# Mutating an antibody Fv against a bacterial TusA family sulfurtransferase

An arginine on one of the target's helices stands out at this site, meeting residues from every light-chain CDR of the starting antibody. The target is a bacterial sulfurtransferase of the TusA family, and the binder is a 227-residue Fv. All structures here are predicted, and each verdict on binding comes from scoring those modelled interfaces, not from measurement.

Target sequence: MMEKGIVVDVRGITPDERLKKVSAELDNVNVGELVEIVADDERMLKLAPMMVKSIGKAKFVKSWAAEDGFYHTLVRRE

Starting Fv: VH: QVQLQQPGAELVKPGASVKVSCKASGYTFKYAAIYWVKQRPGQGLEWIGRILTRNDDTNYNQKFKGKATLTVDKSSSTAYMQLSSLTSEDSAVYYCAINGKENGTVMEYWGQGTSVTVSS VL: DIVMTQSQKFMSTSVGDRVSVTCKASQNINNYLAWYQQKPGQSPKALIYSASNRLSGVPDRFTGSGSGTDFTLTISNVQSEDLAEYFCQQDYSSPLTFGAGTKLELK

Here is the predicted structure of the unmutated complex.
């Protein structure tokens, strides 16, 4: 089994709501741990670095269109 | 492939409550948001709120807090909207809708609407 | 709440014409803008998401454009089946809000 970080699911919610949700969930994550954000919004591929920078609690690692048909963003808690 | 079935009409008395059903068929129900929209005759569209099928999380338009309550029965793939303390202002067509996989919160699939009539 | 303004309530056109329906947001919504078509007696149908992306099955004569606060739905080569009401909607911030609609009428 691959080591897996915490998953934050923001499918079905607006950009302002998901920013708040990701920010709140990161408070529960230890420094150095990985967090994977799952979205149903292709714009996350482009916007995720700026969203993560604006939250200021994690470092952007990567975003990709996954085989599950959704858009994933990996971040590391700082 | 996603289909949303709503009752066509509900006739109710002032002060009562009504529970409008929205039965979904299709794979996307597991990961979907169910949206509810009000439309009065000759009027625009008002977003009531949404419920996330995965965890029952709700978000309401402030205008409808205390008026509308959204629930989901996962075993029957059915969403419900209860409207309470009904007045003539609540007479409208009510739609349920569901988002697509890649277009965010855009309501891609719509029910045919339920006409709620509040009369004494 | 973000107010979506469609300044034209009615627009008259003819088959074969080009028509543009406008929509203005009360604040910057980036490209979080959708367009819906509603025909009499029917549910709304999604046409455009992300300001300019057509949903599957939507004819290419429907074009969405704009970003920020000013958005346009353009229908080229209008067909009789395009007689409908058109609504813009922002999906940037809760509550999701719609424009009041623009009814497209044939002359």
């Amino acid at each position: 089994m691959m080591e897996k970080g915490i998953v934050v699911d923001v499918r079905g919610i607006t950009p302002d709501e998901r920013l708040k949700k990701v920010s709140a969930e990161l408070d529960n994550v230890n420094v150095g741990e990985l967090v994977e954000i799952v979205a149903d919004d292709e714009r996350m591929l482009k916007l995720a670095p700026m969203m993560v920078k604006s939250i200021g609690k994690a470092k952007f690692v990567k975003s990709w269109a996954a085989e599950d048909g959704f858009y994933h963003t990996l971040v590391r808690r700082e | 492939q996603v289909q949303l079935q709503q009752p066509g009409a509900e006739l109710v008395k002032p002060g009562a409550s009504v529970k409008v059903s929205c039965k979904a068929s299709g794979y996307t129900f597991k990961y979907a948001a169910i949206y509810w929209v009000k439309q009065r005759p000759g009027q625009g569209l008002e977003w009531i709120g949404r419920i996330l099928t995965r965890n029952d999380d709700t978000n309401y338009n402030q205008k409808f807090k205390g008026k509308a309550t959204l629930t989901v029965d996962k075993s029957s793939s059915t969403a419900y909207m209860q409207l309470s303390s009904l007045t003539s202002e609540d007479s409208a067509v009510y739609y349920c809708a569901i988002n697509g996989k890649e277009n965010g919160t855009v309501m891609e699939y719509w029910g045919q609407g339920t006409s709620v009539t509040v009369s004494s | 709440d973000i107010v979506m303004t469609q300044s034209q309530k009615f627009m008259s056109t003819s088959v074969g014409d080009r028509v543009s329906v406008t929509c203005k947001a009360s604040q910057n919504i980036n490209n979080y803008l959708a367009w819906y078509q509603q025909k009499p007696g029917q549910s709304p149908k999604a046409l455009i998401y992300s300001a300019s992306n057509r949903l599957s099955g939507v004819p290419d004569r429907f074009t969405g454009s704009g970003s920020g606060t000013d958005f346009t739905l353009t229908i080229s080569n209008v067909q009789s089946e395009d007689l409908a009401e058109y609504f813009c909607q922002q999906d940037y911030s809760s509550p999701l809000t719609f424009g009041a609609g623009t009814k497209l009428e044939l002359k």

Numbering runs sequentially along each chain, with no antibody scheme. Binder residues are marked heavy or light, and unmarked residues belong to the target.

The light chain faces that arginine, R43, along with P15 and D16. The heavy chain covers the stretch from D9 to T14, reaches E17, and lays CDR-H3 beside D40, F70 and Y71. Each mutant is made from the running best and compared with it.

## 1. Heavy L52F, heavy G104K and light Y32F

Heavy L52 rests against G12 and I13, and heavy G104 makes a backbone hydrogen bond with D40. Light Y32 lies against P15, R43 and L47 and hydrogen-bonds to R18 and D41. The combination is predicted to be deleterious.

Heavy F52 keeps only G12, heavy K104 leaves D40 for G69 and F70, and light F32 retains the packing but lacks the hydroxyl for hydrogen bonding. Extra bulk may displace the heavy-chain loops, though no single mutation can be blamed.

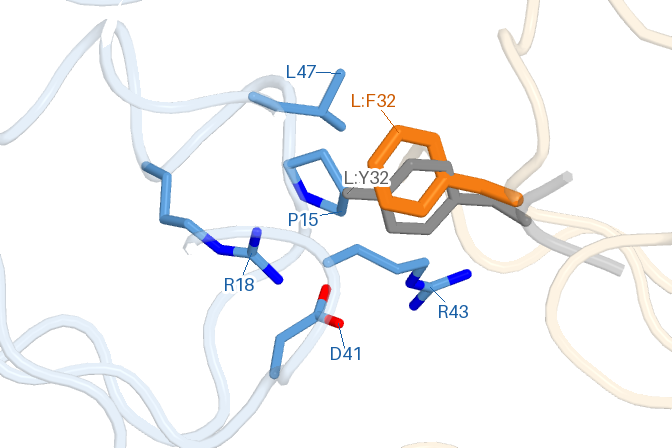
Light Y32F near target P15, R18, D41, R43 and L47, with the old side chain gray, the new one orange and target residues blue. Throughout, dashed lines are the polar contacts of just the one model drawn; a bond that most other predictions lack is treated as absent in the text.

## 2. Heavy G104A

This mutation adds a methyl group to the CDR-H3 glycine whose backbone pairs with D40. It is predicted to be neutral and is not kept.

Heavy A104 touches D40 without the backbone bond, and heavy N99 also loses its hydrogen bond to D40. A small side chain appears tolerable, perhaps because the new packing offsets those losses.

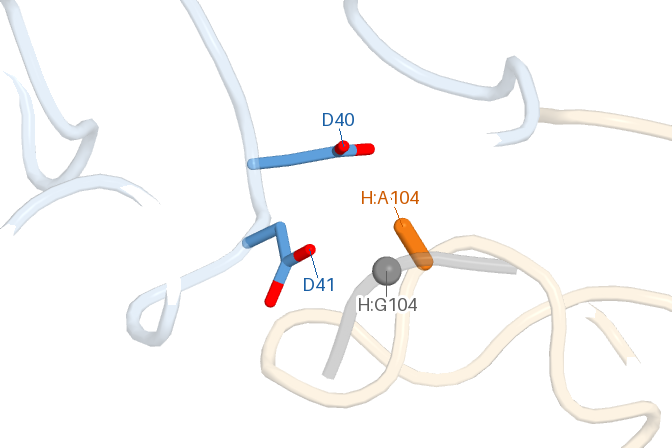
Heavy G104A beside target D40 and D41.

## 3. Heavy R54Y, heavy T105S and light Y92F

Heavy R54 forms a salt bridge with D9 and bonds to the backbone of D9 and R11, while lying near R11's like charge. Heavy T105 sits against G12, I13 and T14, and light Y92 against P15. By the score, the mutant is about level with the running best, which stands.

Heavy Y54 keeps the packing and the bond to R11's backbone, shedding both salt bridge and repulsion. Heavy S105 only grazes its neighbors, while light F92 stays on P15 and adds a backbone bond with D16. Gains and losses may cancel.

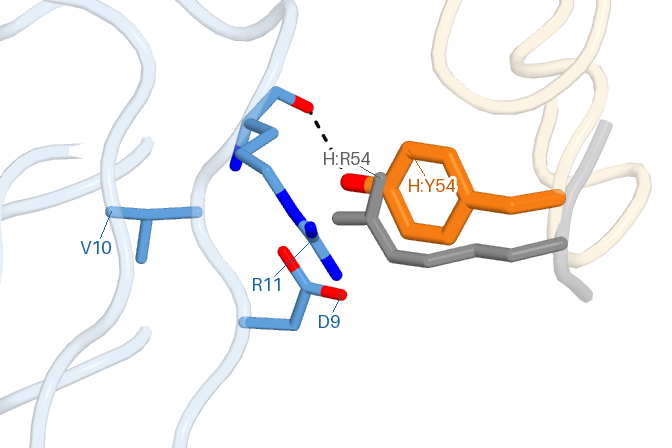
Heavy R54Y with target D9, V10 and R11.

## 4. Heavy A33L, light S50G and light L96P

Heavy A33 touches G12, light S50 lies against R43 and hydrogen-bonds to it, and light L96 just brushes T14. Together these mutations are expected to reduce affinity.

Heavy L33 contacts R11 instead of G12, and heavy Y31 loses its packing with R11 and F70. Light G50 nearly lets go of R43, while light P96 settles against T14. Crowding near G12 and weaker contact with R43 are both plausible causes, but this mutant cannot separate them.

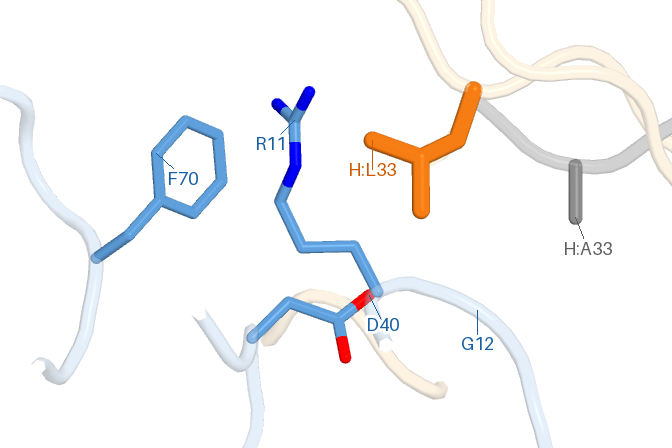
Heavy A33L among target R11, G12, D40 and F70.

## 5. Light L55F

Light L55, in CDR-L2, has no consistent contact with the target. Replacing it with phenylalanine is computed to be favorable, and the mutant becomes the running best.

Light F55 does not reach the target either, and heavy A33 and heavy Y35 lose their contacts with G12. The contacts do not explain the gain, although the ring might improve packing within the Fv.

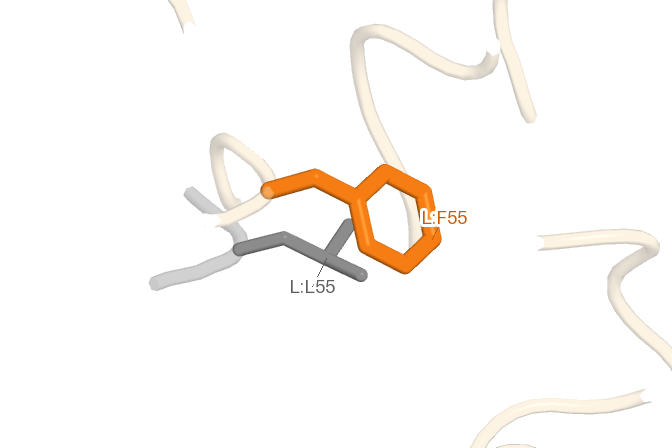
Light L55F, with no target residue near enough to draw.

## 6. Heavy N103H

Heavy N103, in CDR-H3, pairs with D40 backbone to backbone. Histidine here is expected to leave affinity about unchanged, so the running best stays.

Heavy H103 makes the same bond, and heavy A33 regains G12. A main-chain interaction can survive a side-chain swap, which probably explains the tolerance.

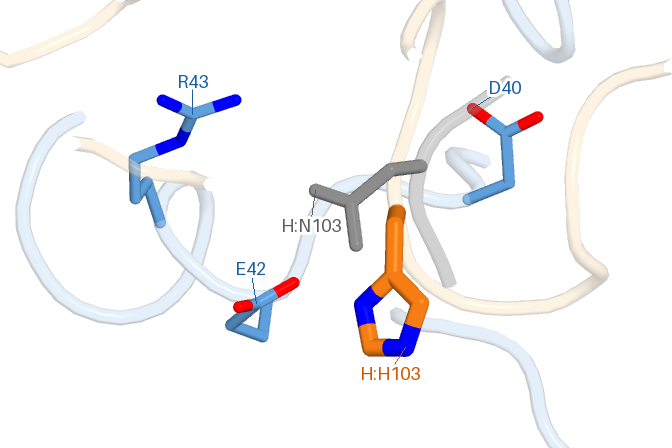
Heavy N103H near target D40, E42 and R43.

## 7. Heavy R50G

Heavy R50, in CDR-H2, forms a salt bridge with E17. With glycine in its place, the Fv is less likely to bind, by the model.

Heavy G50 has no lasting target contact, and light Y32 loses its bond to R18. The likely cost is leaving E17 without its positive partner, possibly along with a gap where the long side chain lay.

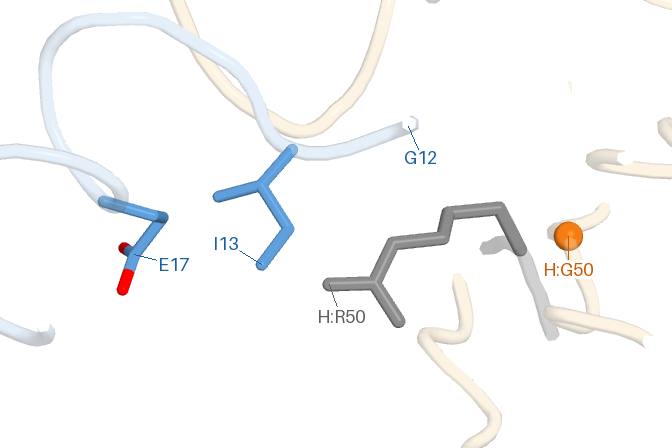
Heavy R50G with target G12, I13 and E17.

## 8. Light N31L

In the running best, light N31 of CDR-L1 hydrogen-bonds to R43 through both backbone and side chain. The mutant carrying leucine is inferior by the score.

Light L31 hardly reaches R43. Light S50 also loses its bond to R43, and light Y32 its bonds to R18 and D41, although new bonds form to E42. Leucine resembles asparagine in size but has no side-chain oxygen to offer a guanidinium group, which probably unsettles this polar cluster.

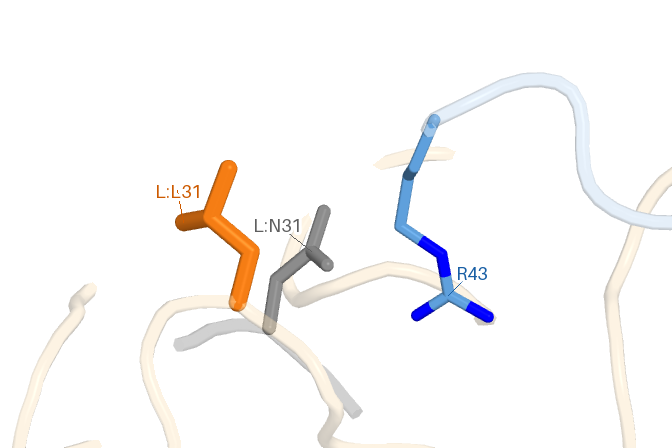
Light N31L beside target R43.

## 9. Heavy E102R

Heavy E102, in CDR-H3, makes only glancing contact with D40, D41, E42 and Y71. Reversing its charge is predicted to be neutral, and the mutation is not kept.

Heavy R102 lies against E42 and Y71 and forms a backbone bond with E42. Arginine might seem suited to this acidic patch, but no salt bridge appears, which may be why it brings no gain.

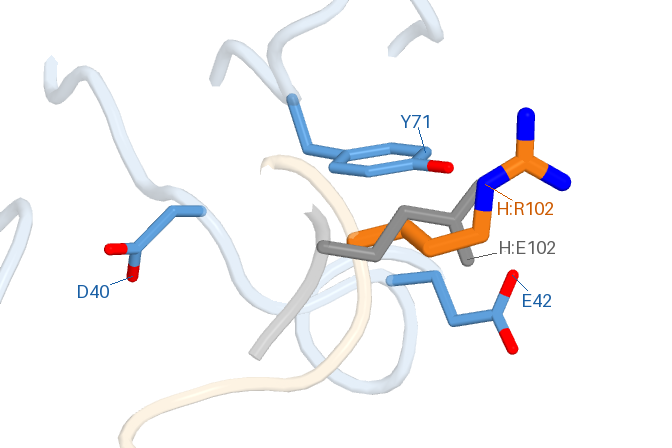
Heavy E102R near target D40, E42 and Y71.

## 10. Heavy T105I

Heavy T105, in CDR-H3, now rests against I13 and T14. Isoleucine at this position is computed to be unfavorable.

Heavy I105 touches G12 and I13 but loses T14. Both residues are beta-branched, yet isoleucine is larger and wholly nonpolar, and it may fit poorly so close to the target loop.

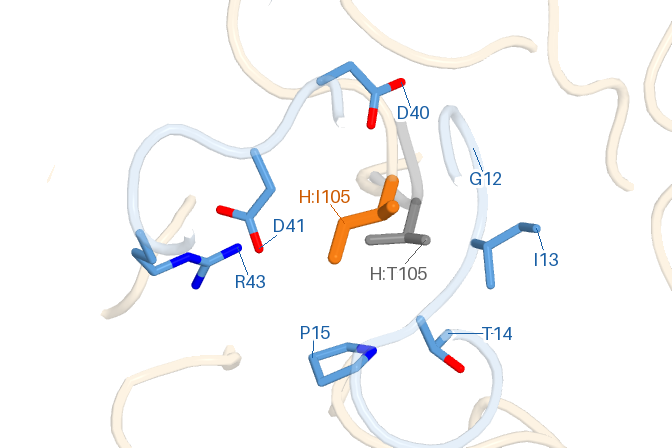
Heavy T105I among target G12, I13, T14, P15, D40, D41 and R43.

## 11. Light N31Y

Tyrosine replaces the asparagine that hydrogen-bonds to R43. The mutation is expected to reduce affinity.

Light Y31 only skims R43, and light Y32 again loses its bonds to R18 and D41. As with leucine, new bonds to E42 do not compensate. Tyrosine has a hydroxyl, but its long, rigid side chain probably cannot put that oxygen where R43 needs it.

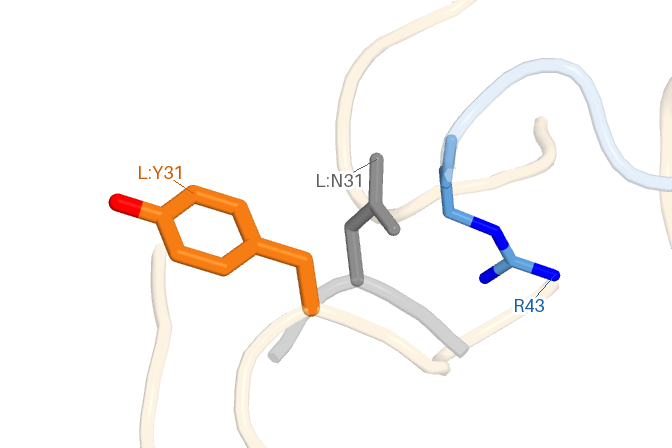
Light N31Y beside target R43.

## 12. Light N31D

The same partner of R43 becomes aspartate, similar in shape but negatively charged. By the model, this mutant is about as likely to bind as the running best, which is retained.

Light D31 keeps the backbone bond and forms a salt bridge with R43. Taken with leucine and tyrosine, this suggests that a short side chain with an accepting oxygen matters more than charge.

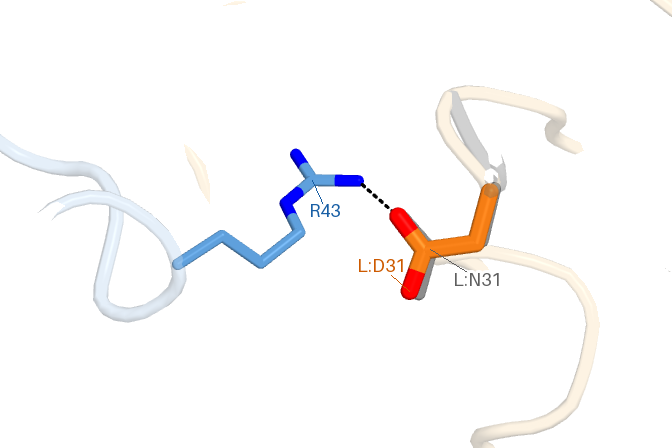
Light N31D beside target R43.

## 13. Heavy T53P

Heavy T53 lies in CDR-H2 between the contact residues heavy L52 and heavy R54, without engaging the target itself. Proline here is predicted to be beneficial and joins light L55F in the running best.

Heavy P53 also stays off the target. Elsewhere, heavy A33 and heavy Y35 regain G12 and heavy E102 gains a backbone bond with E42, while heavy R54 loses its packing with R11 and light Y92 a backbone bond with D16. Proline restricts the main chain, so it may hold CDR-H2 in a shape that suits the target loop.

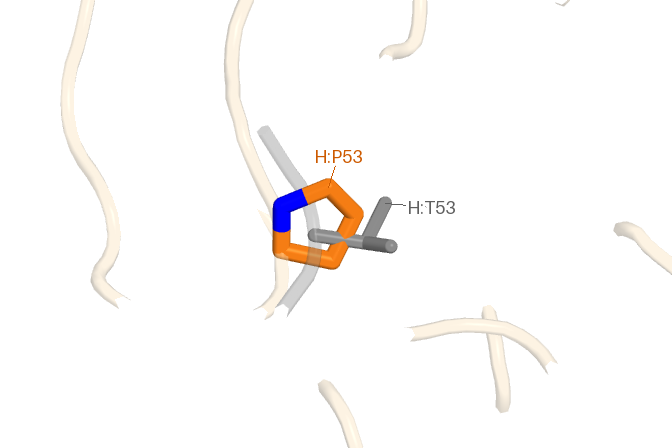
Heavy T53P, with no target residue near enough to draw.

## 14. Heavy T105P

In the new running best, heavy T105 contacts G12, I13 and T14. The proline mutant is comparable by the score and is not carried forward.

Heavy P105 keeps I13 and T14, while light Y32 loses its bonds to R18 and D41. Proline has no hydroxyl, so isoleucine's poorer result probably reflects size or shape more than lost polarity.

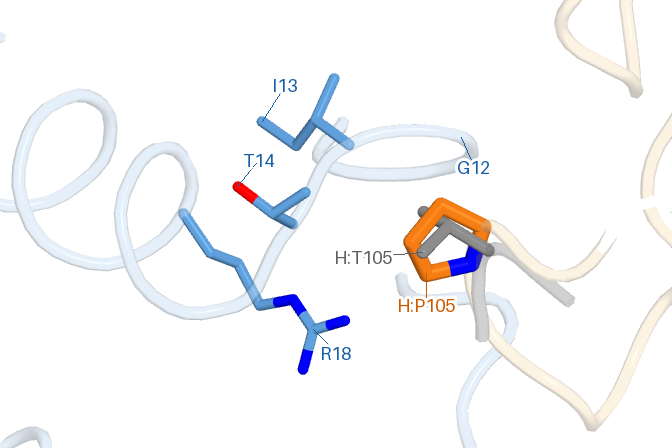
Heavy T105P with target G12, I13, T14 and R18.

## 15. Light Y92H

Light Y92, in CDR-L3, lies against P15. The mutation to histidine is computed to be neutral, leaving the running best in place.

Light H92 makes only faint contact with T14, P15 and D16. Light Y32 loses its bonds to R18 and D41, and light S94 its bond to E17. These interactions seem dispensable in this setting.

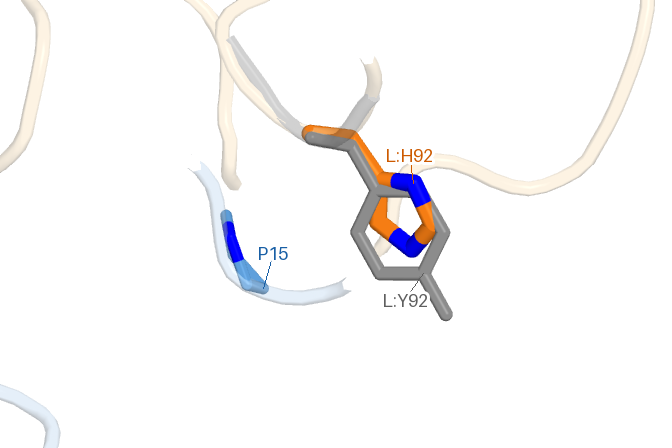
Light Y92H beside target P15.

## 16. Heavy Y31Q

Heavy Y31, in CDR-H1, leans on R11 and F70. Glutamine is expected to make little difference to affinity and is not adopted.

Heavy Q31 keeps F70 but loses R11, suggesting that an aromatic ring is not essential here.

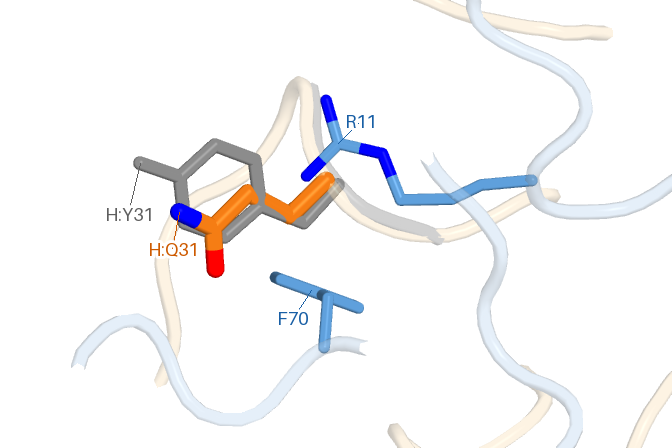
Heavy Y31Q with target R11 and F70.

## 17. Heavy N103H, light Y92H and light S93K

Heavy N103 pairs with the backbone of D40, light Y92 contacts P15, and light S93 hydrogen-bonds to D16. The triple mutant is superior by the score and becomes the running best.

Heavy H103 preserves the backbone bond, light H92 sits loosely near P15, and light K93 lies against D16. Light Y32 loses its bonds to R18 and D41, and light N53 its bond to E42. Lysine may complement the acidic D16, although no salt bridge appears. Each histidine is predicted to be neutral alone, but light S93K is never tried separately, so the gain belongs to the combination.

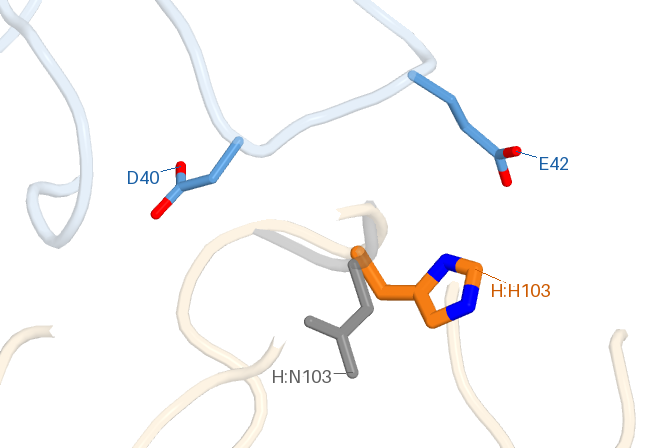
Heavy N103H near target D40 and E42.

## The final design

The overall best carries heavy T53P and N103H with light L55F, Y92H and S93K. It is far superior to the start by the score, and its interface is predicted with confidence.

Final Fv: VH: QVQLQQPGAELVKPGASVKVSCKASGYTFKYAAIYWVKQRPGQGLEWIGRILPRNDDTNYNQKFKGKATLTVDKSSSTAYMQLSSLTSEDSAVYYCAINGKEHGTVMEYWGQGTSVTVSS VL: DIVMTQSQKFMSTSVGDRVSVTCKASQNINNYLAWYQQKPGQSPKALIYSASNRFSGVPDRFTGSGSGTDFTLTISNVQSEDLAEYFCQQDHKSPLTFGAGTKLELK

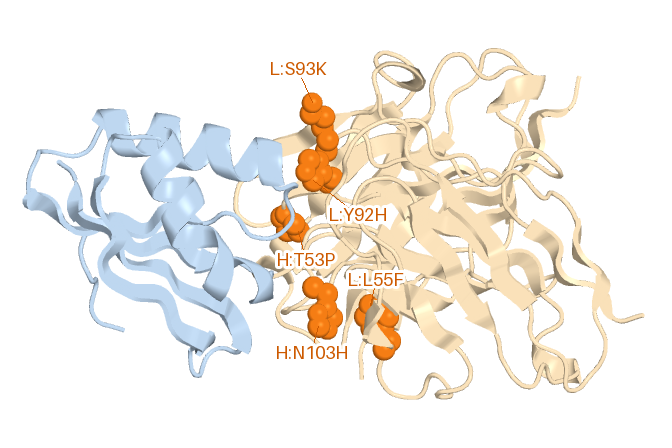
The final complex, with the target pale blue, the binder pale orange and side chains that differ from the start as orange spheres.

## What the target wants

The predictions favor polar partners for R43: asparagine or aspartate at light 31, supported in the final design by light S50 and the salt bridge from light D91. They also favor keeping heavy R50 opposite E17 and a compact residue, threonine or proline, at heavy 105 against I13 and T14.

CDR-H3 meets D40 and E42 largely through its backbone, and heavy 102 and 103 tolerate the side-chain changes tried, as do heavy 31 and light 92. Away from the contacts, the model prefers proline at heavy 53 and phenylalanine at light 55. Lysine at light 93 is supported only alongside the two histidines.

The predictions argue against leucine or tyrosine at light 31, glycine at heavy 50 and isoleucine at heavy 105. Added bulk at heavy 33, 52 or 104 and glycine at light 50 also warrant caution, though that evidence comes only from combined mutations.